Residue replacements in a nanobody against a Fusobacterium acyl carrier protein

The target is an acyl carrier protein from Fusobacterium, and the binder is a nanobody (VHH) of 120 residues. Positions are numbered sequentially along each chain, without an antibody numbering scheme. Every structure and outcome here is computed, with designs judged by a score of the predicted interface and none measured in an assay.

Target sequence: MTTYEKVLKIIKENELVDSEVEITPEKNLIFDLHFDSVKLMGLLFEIEQEFDISIINDTSNYKFFTVETIPDIVTLIDDLLL

Starting nanobody sequence: EVQLVESGGGLVQAGGSLRLSCAASGFISNVLQMTWYRQAPGKEREWVAAIFPDGGTVYADSVKGRFTISRDNSKNTVYLQMNSLKPEDTAVYYCNVLRLIGRREAEQYWGQGTQVTVSS

Predicted structure:
């Protein structure tokens, strides 16, 4: 599975987005997908577990909190896995 | 040049309470989150709690139910109320403020830390 597909699976399995909302790459996490801060933190923790990476405790990874779309998250993950 | 200043640390017996404060020396715009971290001697820095502009709060499992993060809505001041303190909570506590400075760009501010020592 691609990084995008893994992130999408996490979002769906944890019900982070209303099932009536279509998830597409261009949608904004906050304004279109209705993430709040608790959901964003939940997503971060699930990503850390799935990809075996450290984001919350690594100050250089603070960019997670500036992402706007799912592809932004994917780019951040892929950069961390290099 | 805005600086963060932590205060309220000290020595306390196990089971006791302390309230940490973190104040900015000036105005910080476009704050994305305010966070407390801690670092015990010889250990990696550990995230403790965060508070967001929407009022949401999130806690590390090790402090959930004992610590409460809050902020003063009229000021860039964040607090950490620490109850039922344990020797394992002994650390230097750091305040962190994350702000947006452009599209997908952010800047962090760190305080110098305040020592919390919990004796058994």

In the starting design, CDR2 lies against the target helix that carries S37, M41 and F45. Binder F52 and V58 cover its nonpolar face, and binder D54 hydrogen bonds to target S37. Framework W47 touches the same helix and, with framework Y37, forms hydrogen bonds to the target loop at I56 and N57. A second target patch, Y62 and F65, meets Q33 of CDR1 and L98, A106 and Q108 of CDR3. Binder R103 and R104 make salt bridges to an acidic area formed by target E68 and D72.

Each design makes one replacement in the binder and is compared with the parent sequence, meaning the best design up to that point.

The replacement Q108D in CDR3 gives a poorer predicted binder. In the parent sequence, the glutamine hydrogen bonds to the backbone of target T59 and rests against target Y62. With aspartate, the complex cannot be modelled with confidence. Aspartate is shorter, is charged and has no side-chain hydrogen bond donor, so it probably cannot stand in for the amide. Q108 stays.

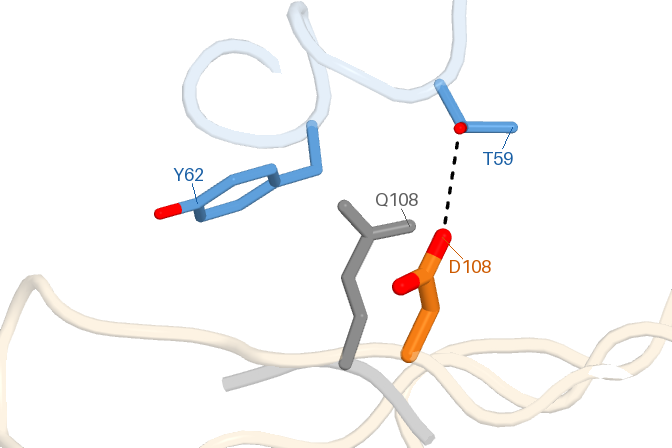
Q108D beside target T59 and Y62, with the old side chain in gray, the new one in orange and target residues in blue. Each close-up shows one of several predicted models, with close polar atoms joined by dashes; the discussion ignores those that don't recur across predictions.

With Q33W in CDR1, the design is superior by the score. The glutamine touches target F65, and the tryptophan keeps that contact while also reaching target I56. Both target residues are hydrophobic, so an indole plausibly suits them better than a polar amide does. This design becomes the parent sequence.

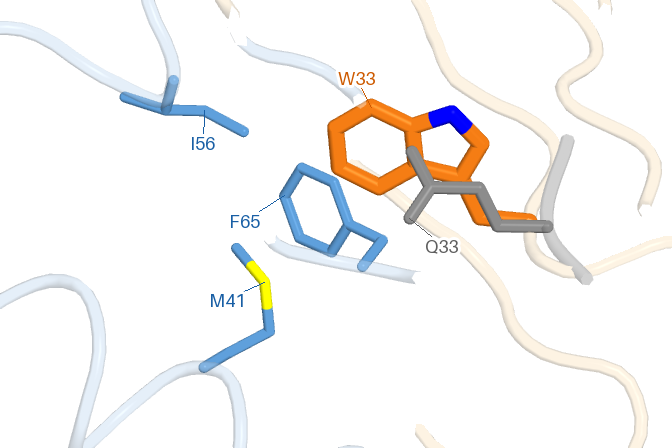
Q33W with target M41, I56 and F65.

A106L in CDR3 has a strongly negative predicted effect. The alanine methyl sits against target Y62, whereas the leucine design yields no reliable arrangement of the chains. Leucine is also nonpolar, so size is the likelier problem: there may be room beside the tyrosine ring for little more than a methyl group. The alanine is retained.

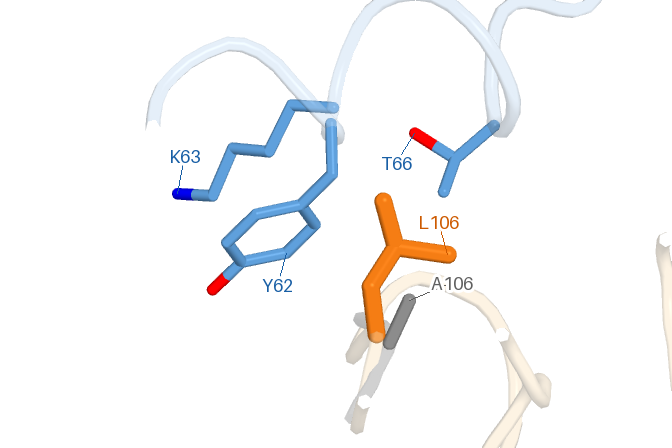
A106L laid onto the parent pose, with target Y62, K63 and T66.

D54S in CDR2 is expected to reduce affinity greatly. The aspartate hydrogen bonds to both the backbone and the side chain of target S37, near the start of its helix, where exposed backbone NH groups generally welcome a carboxylate. The serine design has no dependable docking position. A short, neutral hydroxyl probably cannot reproduce this anchoring, and D54 is kept.

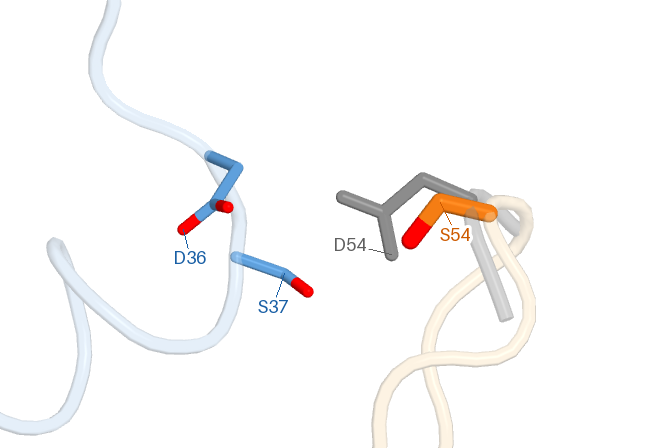
D54S laid onto the parent pose, with target D36 and S37.

For V58F in CDR2, the predicted effect is strongly positive. The valine contacts target V38, M41 and F45. The phenylalanine gives up F45 and lies across S37, V38 and M41, so its flat ring may fit the start of this helix more closely. Contacts also appear elsewhere: binder L32 meets target F65, and binder R104 lies against target E68 and hydrogen bonds to the backbone of target T66. Part of the gain may therefore come from the whole nanobody settling differently. The parent sequence now carries W33 and F58.

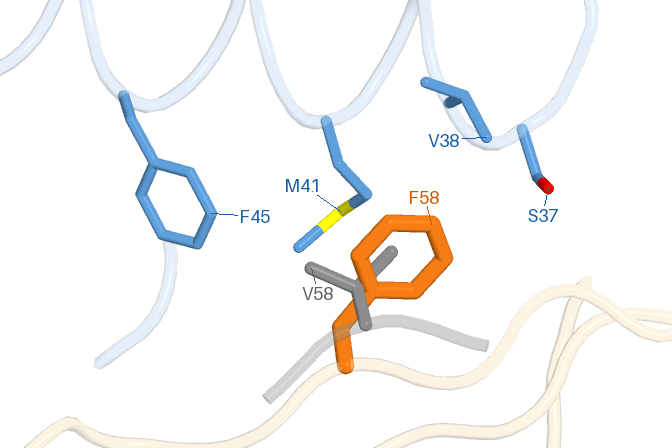
V58F with target S37, V38, M41 and F45.

On this background, Q108D is far inferior by the score. The glutamine's hydrogen bond to the target T59 backbone and its contact with target Y62 both disappear, and the aspartate finds no consistent partner. Binder R104 also loses its hydrogen bond to target T66 and its close packing with target D72. This suggests that the glutamine helps position more of CDR3 than its own site, and it remains in the parent sequence.

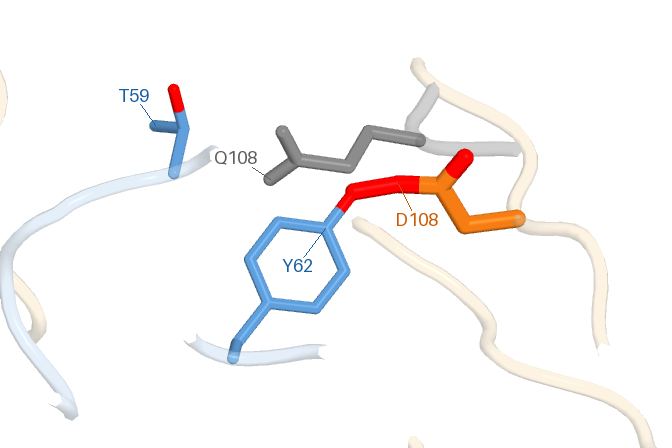
Q108D with target T59 and Y62.

G56L in CDR2 makes a much poorer predicted binder. The glycine only grazes target S37, and with leucine the placement of the nanobody becomes uncertain. The side chain may crowd the target helix, or the CDR2 turn may need backbone angles that only glycine adopts easily. G56 is left in place.

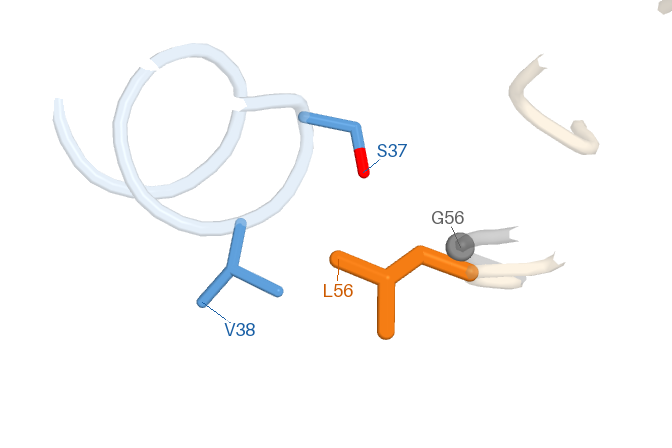
G56L laid onto the parent pose, with target S37 and V38.

The charge reversal R104D in CDR3 is expected to reduce affinity. The arginine lies along target E68 and D72, makes salt bridges to both, and has a backbone hydrogen bond with target T66. The aspartate instead puts a negative charge close to those two carboxylates. Exchanging attraction for repulsion is the likely cause, and the parent sequence keeps R104.

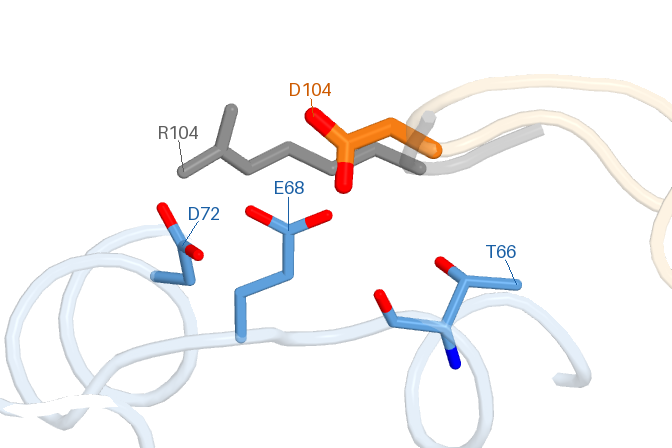
R104D with target T66, E68 and D72.

F58R is inferior to the parent sequence by a wide margin in the score. The phenylalanine covers target S37, V38 and M41, while the arginine design gives no trustworthy model of the complex. A flexible, charged side chain is probably a poor substitute for a ring on this largely nonpolar surface. F58 stays.

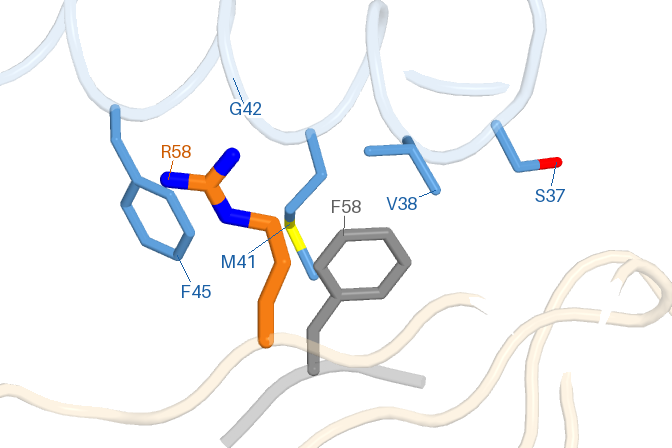
F58R with target S37, V38, M41, G42 and F45.

The predicted effect of G56R is strongly negative. The glycine's slight contact with target S37 gives way to a complex with no well-defined orientation. Arginine and leucine differ in chemistry but fare alike here, which points to limited space or backbone geometry as the constraint. The replacement is dropped.

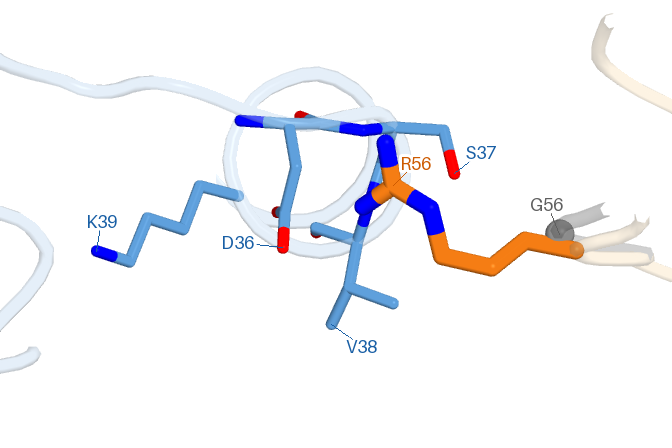
G56R laid onto the parent pose, with target D36, S37, V38 and K39.

F52Y in CDR2 gives a far poorer predicted binder. The phenylalanine spans both target patches, touching S37 and M41 on one side and F65 on the other. The tyrosine keeps S37 and M41 but loses F65. Binder W33 picks up target M41, and framework R45 loses a hydrogen bond to target T59. The added hydroxyl seems to fit badly in this hydrophobic junction and may shift the surrounding interface. F52 is retained.

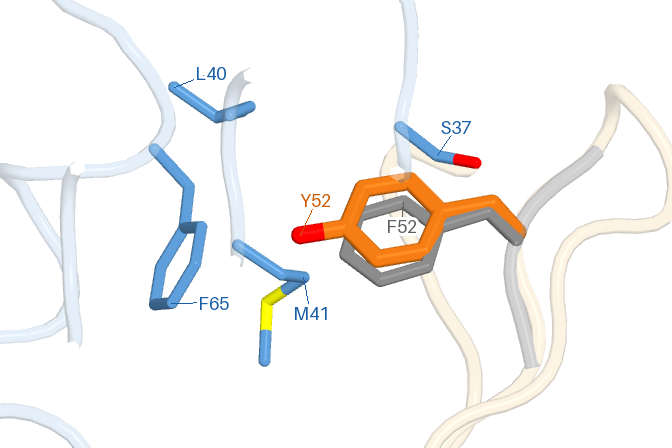
F52Y with target S37, L40, M41 and F65.

W33R is expected to lower affinity sharply. The tryptophan rests on target I56 and F65, and with arginine no convincing bound arrangement emerges. Placing a charge against those hydrophobic side chains would likely carry a high desolvation cost. The parent sequence is unchanged.

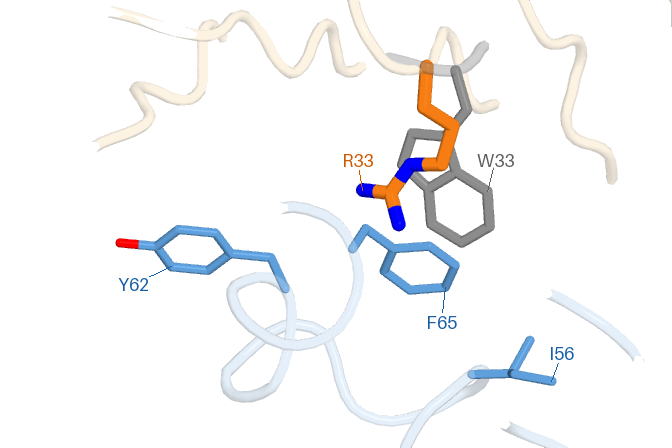
W33R with target I56, Y62 and F65.

W33M yields a better predicted binder. The methionine keeps the contact with target F65 but no longer reaches target I56, so the contacts alone do not explain the gain. Taken with glutamine, tryptophan and arginine, it suggests that the site prefers a hydrophobic residue, and that a flexible one may fit more comfortably than a bulky ring. The design with M33 and F58 becomes the parent sequence.

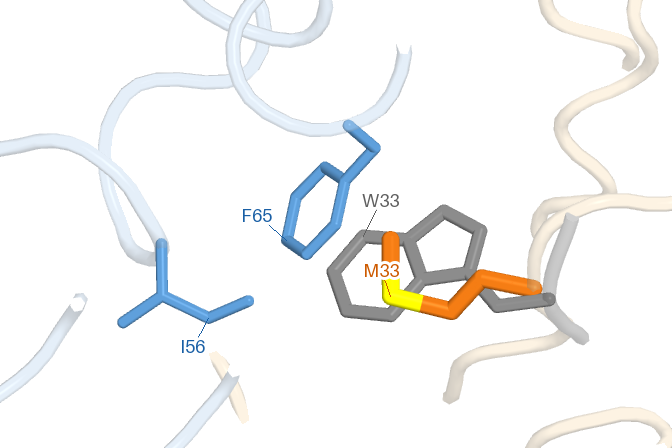
W33M with target I56 and F65.

With M33 present, G56R is far inferior by the score. The glycine still just brushes target S37, and the arginine again leaves the docking unresolved. The smaller residue at binder position 33 evidently does not relieve the constraint in CDR2, so G56 stays.

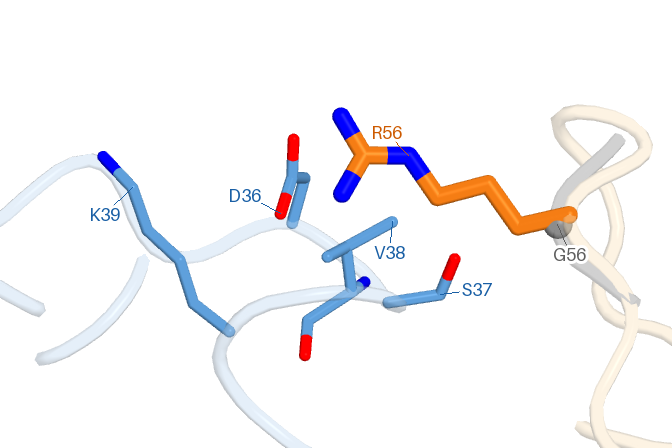
G56R laid onto the parent pose, with target D36, S37, V38 and K39.

F58V, which restores the starting residue, has a large negative predicted effect. The side-chain contacts move from target S37, V38 and M41 to M41 and F45. Binder Y37 gains a hydrogen bond to target N61, but binder Y37 and R45 lose their interactions with target T59, and binder L100 comes away from target T66. The ring thus appears to influence how the whole nanobody sits, and it is favored over valine with either W33 or M33. F58 is kept.

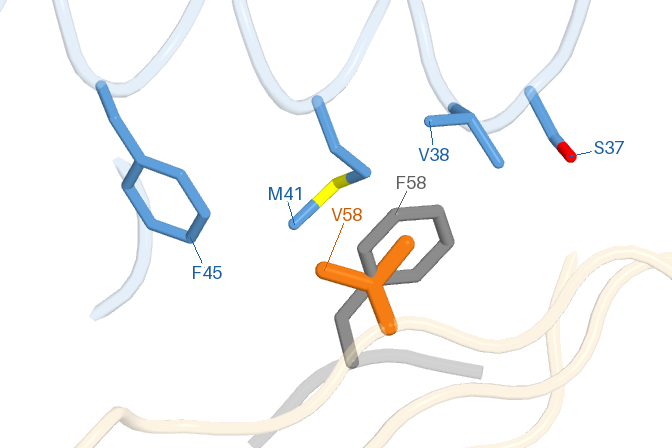
F58V with target S37, V38, M41 and F45.

F58M is expected to reduce affinity substantially. Where the ring lies over target S37, V38 and M41, methionine leaves the complex without a credible pose. Since valine and methionine are both nonpolar, hydrophobicity alone seems insufficient here, and the breadth and rigidity of the ring probably matter. The replacement is not carried forward.

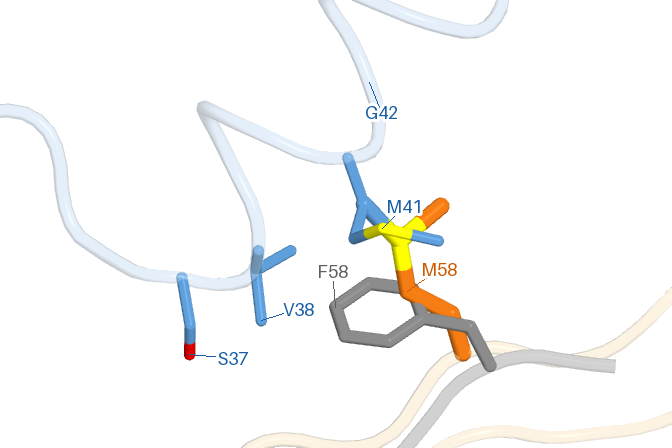
F58M with target S37, V38, M41 and G42.

The best design overall differs from the start by Q33M and V58F. It is a far better predicted binder than the starting design, and its interface is modelled with confidence.

Final nanobody sequence: EVQLVESGGGLVQAGGSLRLSCAASGFISNVLMMTWYRQAPGKEREWVAAIFPDGGTFYADSVKGRFTISRDNSKNTVYLQMNSLKPEDTAVYYCNVLRLIGRREAEQYWGQGTQVTVSS

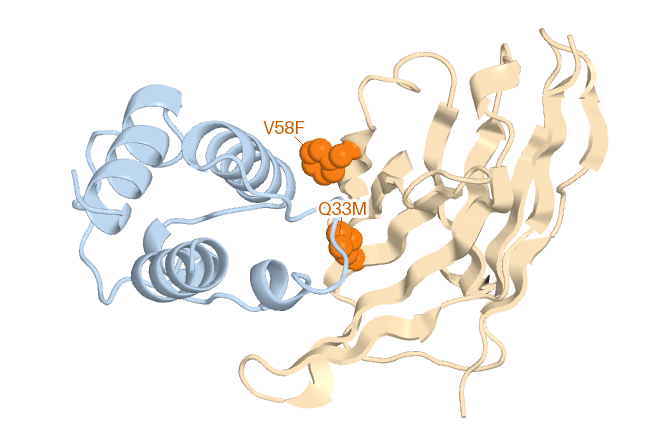
The whole final complex, with the target in pale blue, the binder in pale orange and the side chains that differ from the start as orange spheres.

For this target, the predictions favor a hydrophobic center with precisely placed polar groups around it. Phenylalanine at binder position 58 covers target S37, V38 and M41, and phenylalanine at 52 links that helix to target F65. Binder position 33 does best with a hydrophobic side chain against F65, with methionine ahead of tryptophan. Around this center, the predictions favor binder D54 for hydrogen bonds to target S37, binder Q108 for the target T59 backbone, and binder R104 facing target E68 and D72. Binder L32, Y37, R45, W47, L98, L100, R103 and W110 also contact the target, but their preferences remain untested.

The predictions disfavor enlarging binder G56 or A106, adding a hydroxyl to F52, and placing arginine at 33 or 58. They also argue against trading the ring at 58 for valine or methionine, the carboxylate at 54 for serine, or the side chain at 104 or 108 for aspartate.